# Reading a helical binding site, one mutant at a time

A lone histidine sits among the hydrophobic and polar side chains of a mostly helical site on our target, an LXG domain-containing protein from Enterococcaceae. Facing it is a 71-residue minibinder with an opening loop and two helices. Every structure and outcome here is computed, and nobody has measured binding.

Target sequence: MINSIVTESENIGEEMNDSYEVIRQAIDSNKVDSLDTATLTSVHDVFMQGTAKYDVLVEEIAKLKAPVKVLGIHKKFQKSFDTYVVACKDMVEAVTESGVDVNGFNTSEANQDAATDEIAFSIQRITQLIMK

Starting binder sequence: VRELVRLPENPTAEDYEGAIERVKKALEEAQREFHKSGGIERYHYRWLALTLALALLALLLAYAEQAAKES

The predicted pose of the binder on its target:
Amino acid sequence: MINSIVTESENIGEEMNDSYEVIRQAIDSNKVDSLDTATLTSVHDVFMQGTAKYDVLVEEIAKLKAPVKVLGIHKKFQKSFDTYVVACKDMVEAVTESGVDVNGFNTSEANQDAATDEIAFSIQRITQLIMK
Amino acid sequence: VRELVRLPENPTAEDYEGAIERVKKALEEAQREFHKSGGIERYHYRWLALTLALALLALLLAYAEQAAKES
Repeated sequence: MINSIVTESENIGEEMNDSYEVIRQAIDSNKVDSLDTATLTSVHDVFMQGTAKYDVLVEEIAKLKAPVKVLGIHKKFQKSFDTYVVACKDMVEAVTESGVDVNGFNTSEANQDAATDEIAFSIQRITQLIMK
Repeated sequence: VRELVRLPENPTAEDYEGAIERVKKALEEAQREFHKSGGIERYHYRWLALTLALALLALLLAYAEQAAKES
């Protein structure tokens, strides 16, 4: 269980890395209009596949048994992870054959950043309660 | 990350505590780098922080379950 959660999370990140870099570099260089339809479609599909894998990972984590003393924080963590995945879905839709919605892409990334902070904060609180 | 969460076949409470401490420290470092990074570097640290947080949760829940069985 621990090994599969870690391995899948690493694989999802690795699978999306090159596609993210293409869009980020294009946005930062003011060259999003130079991206062809084939590239935009490929990035969209990669993001969609990675996001679908995060949905599966959310379900696997929901199967983990949490002690009563951390149940509230664990539920908050699950909500934060759902928020992260919603932001990932928003990023998918920011990259279509029509082009890049730069504001939508940047907003989705900021939401992923915020959700990541919420997730880490919740896990650190669980750590404190369990490791006391 | 897989090395940080590495446990023997039948982990003791001390084995879990060691892995938890290693991953906790790595998460703190990844978050510091995440908050000061931009571009593709920020993506890498965001992904790393997420992976480490999930690993830490899995370790903590397994550790808590082990402790409950031994009580």

All mutations are in the binder. Each mutant is made from, and compared with, the best design so far.

## R2Y

Q: Is binding predicted to be lost with R2Y?

A: No, it is predicted to be preserved. In the binder's opening loop, arginine and tyrosine alike only graze target N3, V6, T7 and E10, so probably little is at stake. We keep the starting design.

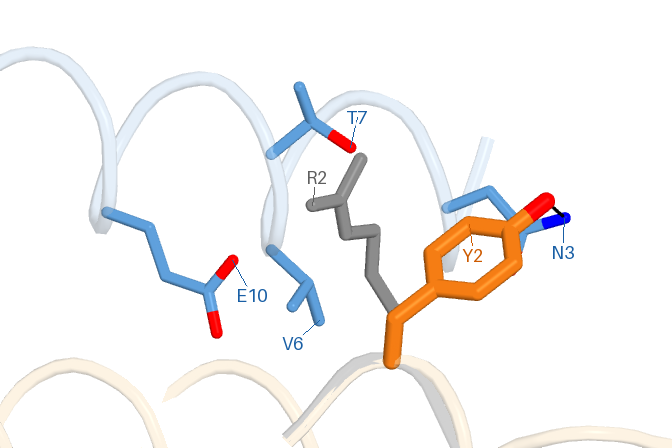
R2Y beside target N3, V6, T7 and E10, with the old side chain gray, the new one orange and target residues blue. In every panel, a dashed line is a polar contact in that particular model; the text counts only contacts that most of the models share.

## H35N and H44Y

Q: Is it true that H35N with H44Y would leave binding unaffected?

A: Yes, essentially unaffected in the prediction. Binder H35, in helix 1, hydrogen-bonds to target D117, and binder H44, in helix 2, to target N17. Neither replacement holds a steady contact. Binder R46 also loses target E109, while binder R2 gains target E10, perhaps in compensation. Neither mutation is kept.

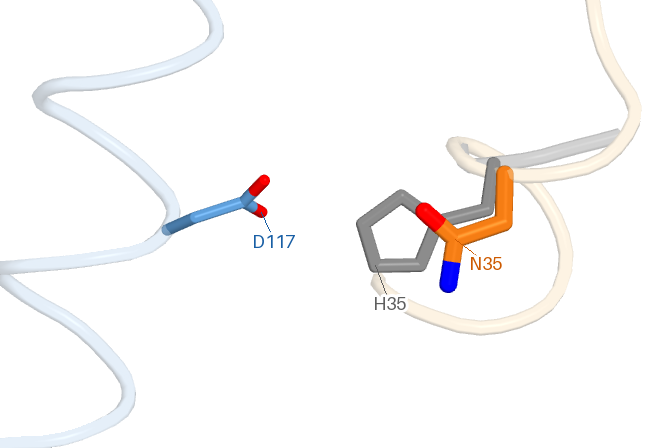
H35N with target D117.

## W47Q

Q: In short, what is the expected effect of W47Q?

A: It is expected to enhance binding. The helix 2 tryptophan rests against target E10 and G13, whereas glutamine hydrogen-bonds to target Y54 and Y84. A slimmer, polar side chain seems to suit those tyrosine hydroxyls, even though binder R46 loses its salt bridge to target E109. This mutant becomes the best design so far.

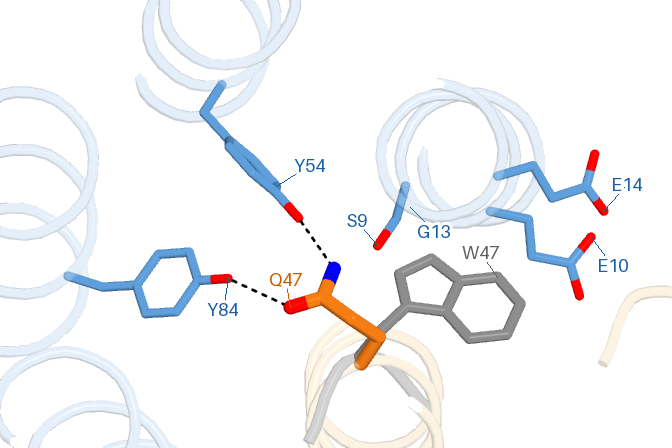
W47Q among target S9, E10, G13, E14, Y54 and Y84.

## H44L

Q: What verdict would you give H44L?

A: Neutral; predicted binding is flat. The histidine now only brushes target N17. Leucine packs against that asparagine, but binder H35 loses its packing on target D117, and the exchange appears even. Histidine stays.

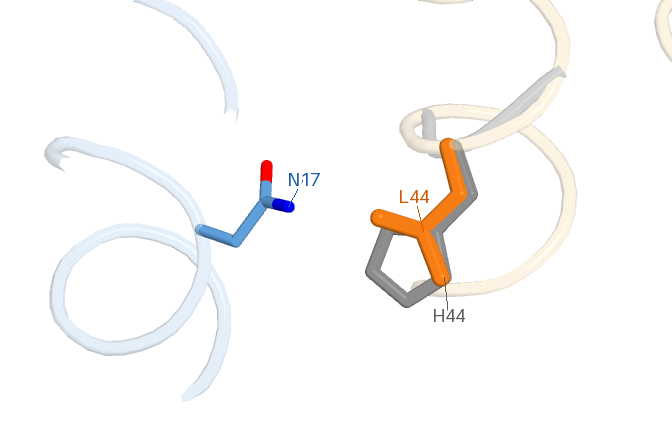
H44L next to target N17.

## Y63I

Q: Do we expect to lose binding with Y63I?

A: Yes, predicted binding declines sharply. Late in helix 2, the tyrosine lies against target I130 and M131, while isoleucine scarcely reaches the methionine. Greasiness alone seems insufficient: the ring's length and broad face are probably what cover this patch. Contacts gained elsewhere do not rescue the mutant, and tyrosine stays.

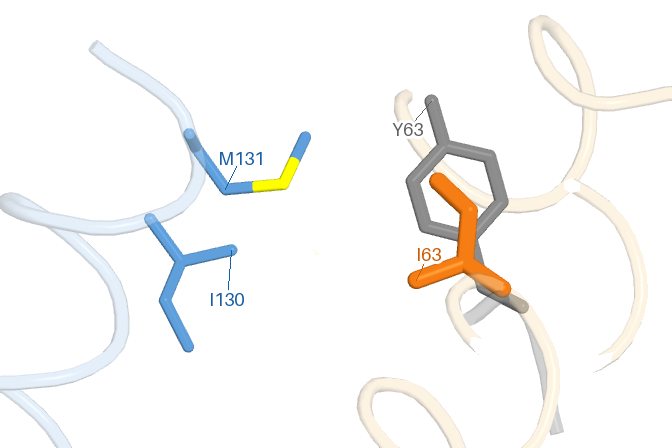
Y63I with target I130 and M131.

## R46H

Q: Would R46H leave binding to the target unaffected?

A: Yes, modelled binding is essentially unchanged. The helix 2 arginine forms a salt bridge with target D113, hydrogen-bonds to target Q112 and touches target T116. Histidine hydrogen-bonds to target Y84 and D113, so one polar network may stand in for another, although binder Q47 loses its own bond to that tyrosine. We retain arginine.

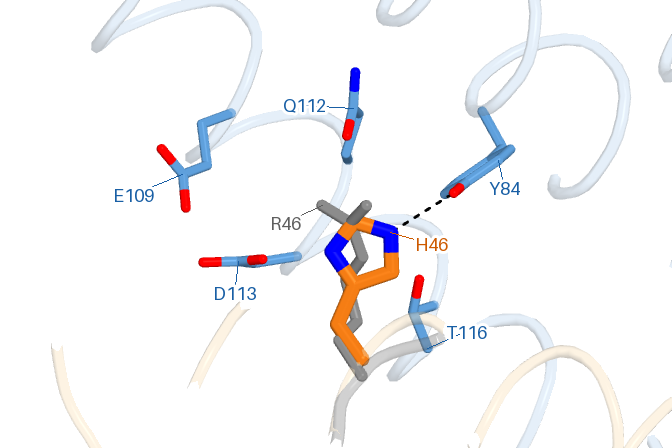
R46H among target Y84, E109, Q112, D113 and T116.

## E17R and Q31M

Q: Briefly, what should we expect from E17R with Q31M?

A: The pair is expected to enhance binding. Both sit in helix 1. At binder position 17, glutamate and arginine each touch target M131. At position 31, glutamine's hydrogen bond to target Q124 gives way to methionine packing across target T116, D117 and A120. That packing is a tempting explanation, but the mutations arrive together and neither can take the credit alone. Both enter the best design so far.

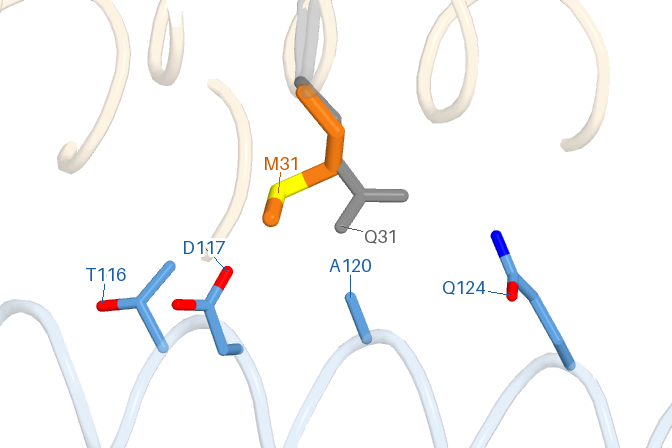
Q31M with target T116, D117, A120 and Q124.

## L59I

Q: What is your verdict on L59I?

A: Neutral; computed binding holds level. Either isomer packs against target I2 from helix 2, suggesting that this contact is indifferent to where the side chain branches. Leucine remains.

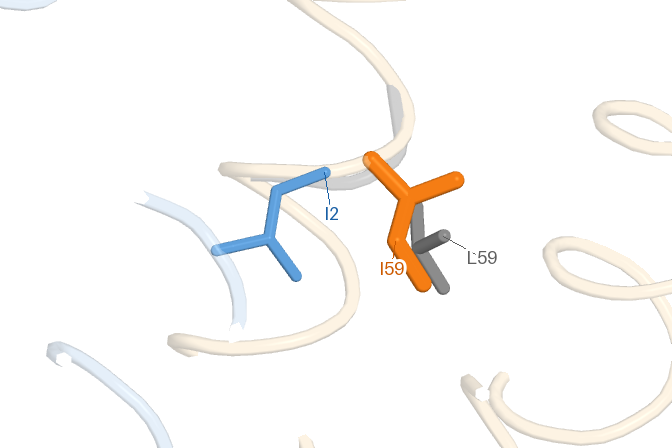
L59I beside target I2.

## R17Y

Q: Is binding predicted to be lost with R17Y?

A: Yes, it is predicted to fall steeply. Tyrosine rests on target M131 just as arginine does, so the contacts do not explain the drop. We keep arginine at this helix 1 position.

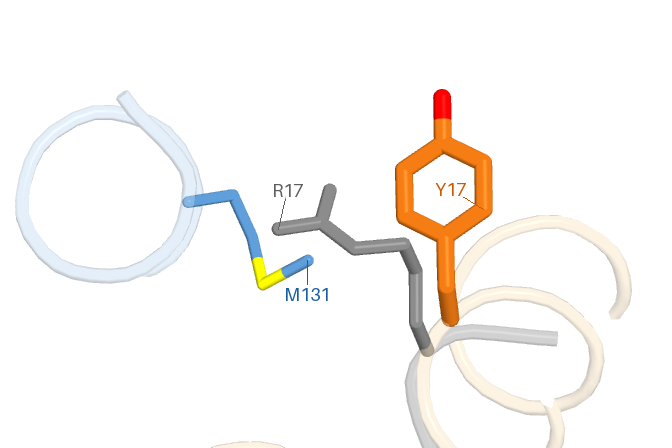
R17Y beside target M131.

## E28N

Q: Is it true that E28N would make no difference to binding?

A: Yes, essentially none is predicted. The helix 1 glutamate hardly meets target Q124, while asparagine hydrogen-bonds to it. A new hydrogen bond need not pay, perhaps because both partners must give up bonds to water. The mutation is not carried forward.

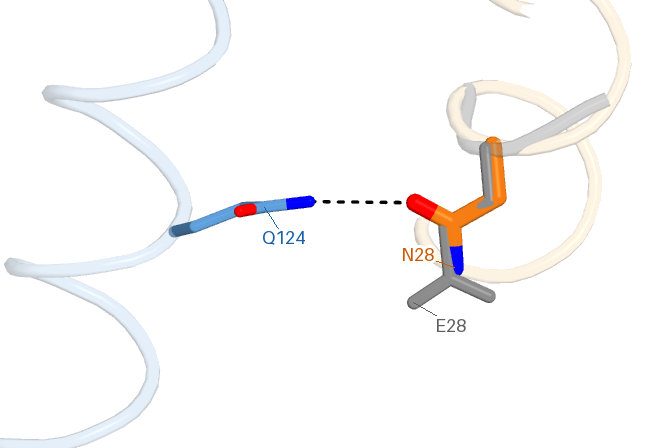
E28N with target Q124.

## E28L and L60E

Q: A short answer, please: what is the expected effect of E28L with L60E?

A: They are expected to have no effect on binding. Binder position 28 stays at the fringe of target Q124. In helix 2, binder L60 packs against target I123, I126, T127, I130 and M131. Glutamate lets go of target I123 and M131 but hydrogen-bonds to target T127, including its backbone, which may offset the lost packing. Neither mutation is kept.

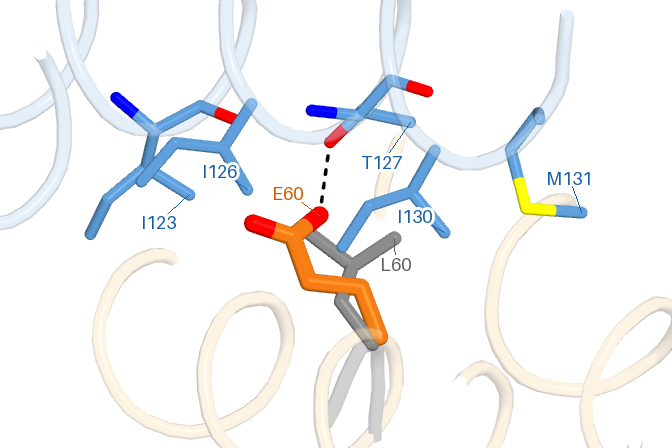
L60E among target I123, I126, T127, I130 and M131.

## A55L

Q: How would you judge A55L for binding the target?

A: Neutral; modelled binding is flat. From helix 2, leucine packs against target V6, which alanine only skims. Yet binder V1 and V5 lose their hold on that same valine, so the larger side chain may merely replace existing packing. Alanine stays.

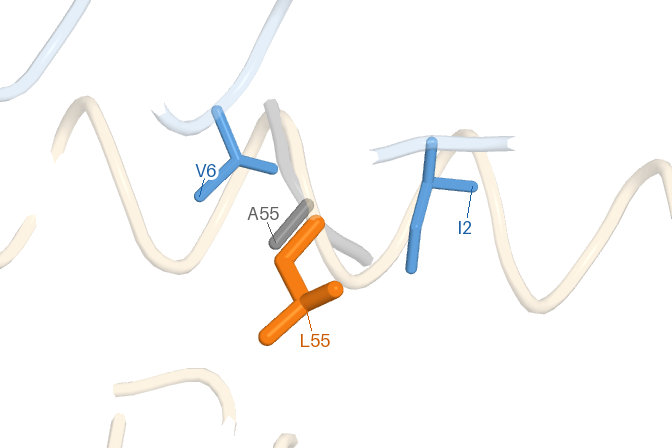
A55L with target I2 and V6.

## L61F

Q: Do we expect to lose binding with L61F?

A: No, a gain is predicted. The helix 2 leucine touches target L64 and A66. Phenylalanine keeps these and adds target K65, P67 and V70 in the same loop, along with target I130 and the site's histidine, H74. The ring probably fills a largely hydrophobic space that leucine leaves partly empty. L61F joins the best design so far.

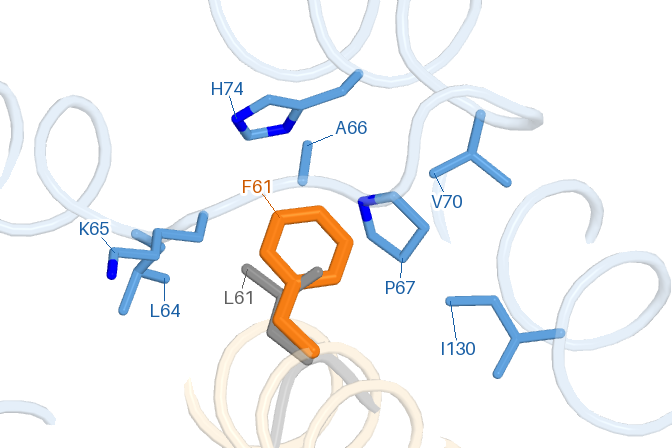
L61F among target L64, K65, A66, P67, V70, H74 and I130.

## H44I

Q: Would binding be unaffected by H44I?

A: Yes, essentially so in the prediction. By now binder H44 packs against target N17 and hydrogen-bonds to target E21. Isoleucine gives up the bond and most of the packing, which suggests that neither contributes much. We keep histidine.

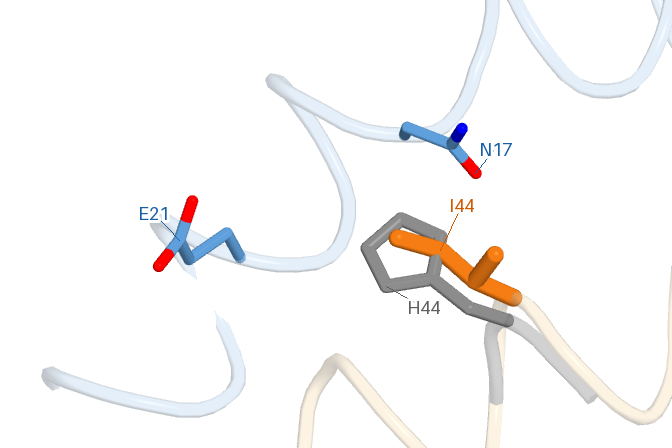
H44I with target N17 and E21.

## L54Y

Q: What effect do we expect from L54Y?

A: It is expected to diminish binding. Midway along helix 2, leucine nestles against target I61, F77 and F81. Tyrosine loses target F77 and reaches target I5 and L57 instead, while binder R46 and L50 each shed some packing. Its bulk or its hydroxyl may sit poorly in this hydrophobic pocket. Leucine is retained.

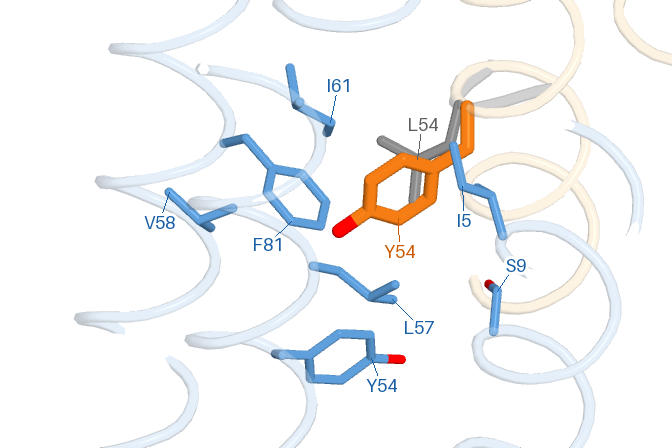
Binder mutation L54Y among target I5, S9, Y54, L57, V58, I61 and F81.

## I40Y

Q: What verdict does I40Y deserve?

A: Neutral; predicted binding barely moves. Early in helix 2, isoleucine contacts target E21, R24 and Q25, whereas tyrosine lies against target Y20 and E21. This largely polar surface seems to accept either arrangement. Isoleucine stays.

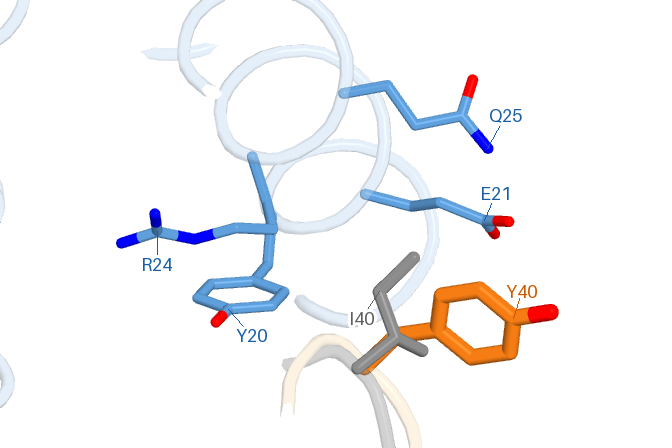
I40Y with target Y20, E21, R24 and Q25.

## H44Y and L50V

Q: Is binding predicted to be lost with H44Y and L50V together?

A: No, it is predicted to hold. This time tyrosine at binder position 44 keeps histidine's contacts with target N17 and E21. Farther along helix 2, the shorter valine loses target Y54 but still meets target F81 and Y84, which may be enough. Binder Q47 also loses its hydrogen bond to target Y54. Neither mutation is adopted.

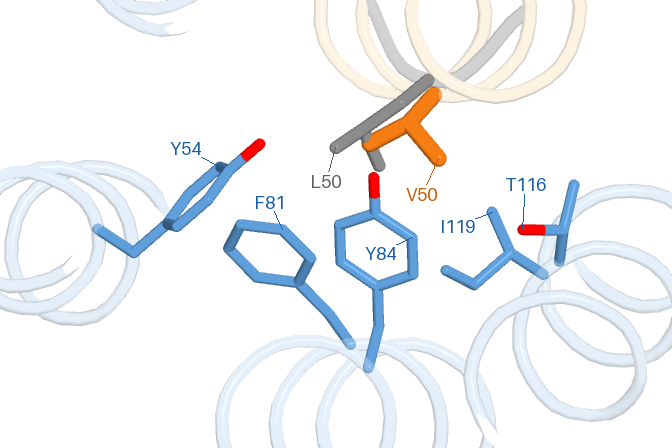
L50V among target Y54, F81, Y84, T116 and I119.

## The design with E17R, Q31M, W47Q and L61F

The best design overall carries these four mutations. It is predicted to bind far better than the start, and its interface is modelled with confidence.

Final binder sequence: VRELVRLPENPTAEDYRGAIERVKKALEEAMREFHKSGGIERYHYRQLALTLALALLALLFAYAEQAAKES

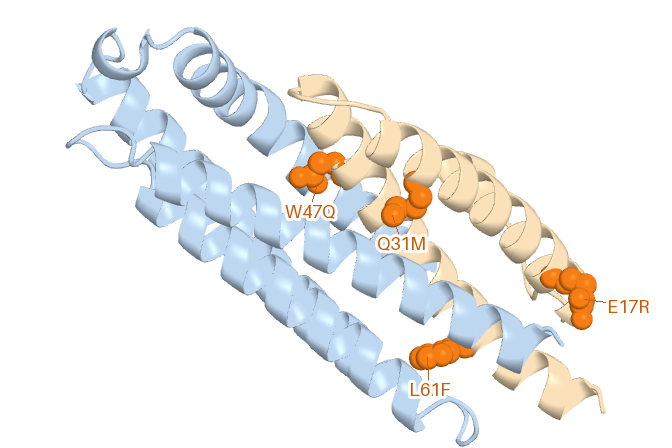
The whole final complex, with the target pale blue, the binder pale orange and side chains that differ from the start as orange spheres.

## What this target wants from a binder

The predictions favor a hydrophobic face on helix 2, sized to each pocket. Binder L50, L54 and L57 meet an aromatic stretch that includes target F77, F81 and Y84, and position 54 prefers leucine to tyrosine. Toward the helix's end, rings do better: phenylalanine at 61 against the target loop and H74, and tyrosine at 63 across target I130 and M131.

Earlier in that helix, the predictions favor polar side chains. Glutamine beats tryptophan at binder position 47, beside the target's tyrosines, and either arginine or histidine at 46 can engage target D113. In helix 1, they favor arginine at 17 together with methionine at 31. Binder positions 2, 28, 40, 44, 55 and 59 tolerate the substitutions tried, with no evident gain.

On this computed evidence, avoid tyrosine at binder position 17 and isoleucine at 63 above all, then tyrosine at 54, and do not count on an added hydrogen bond alone to improve a design.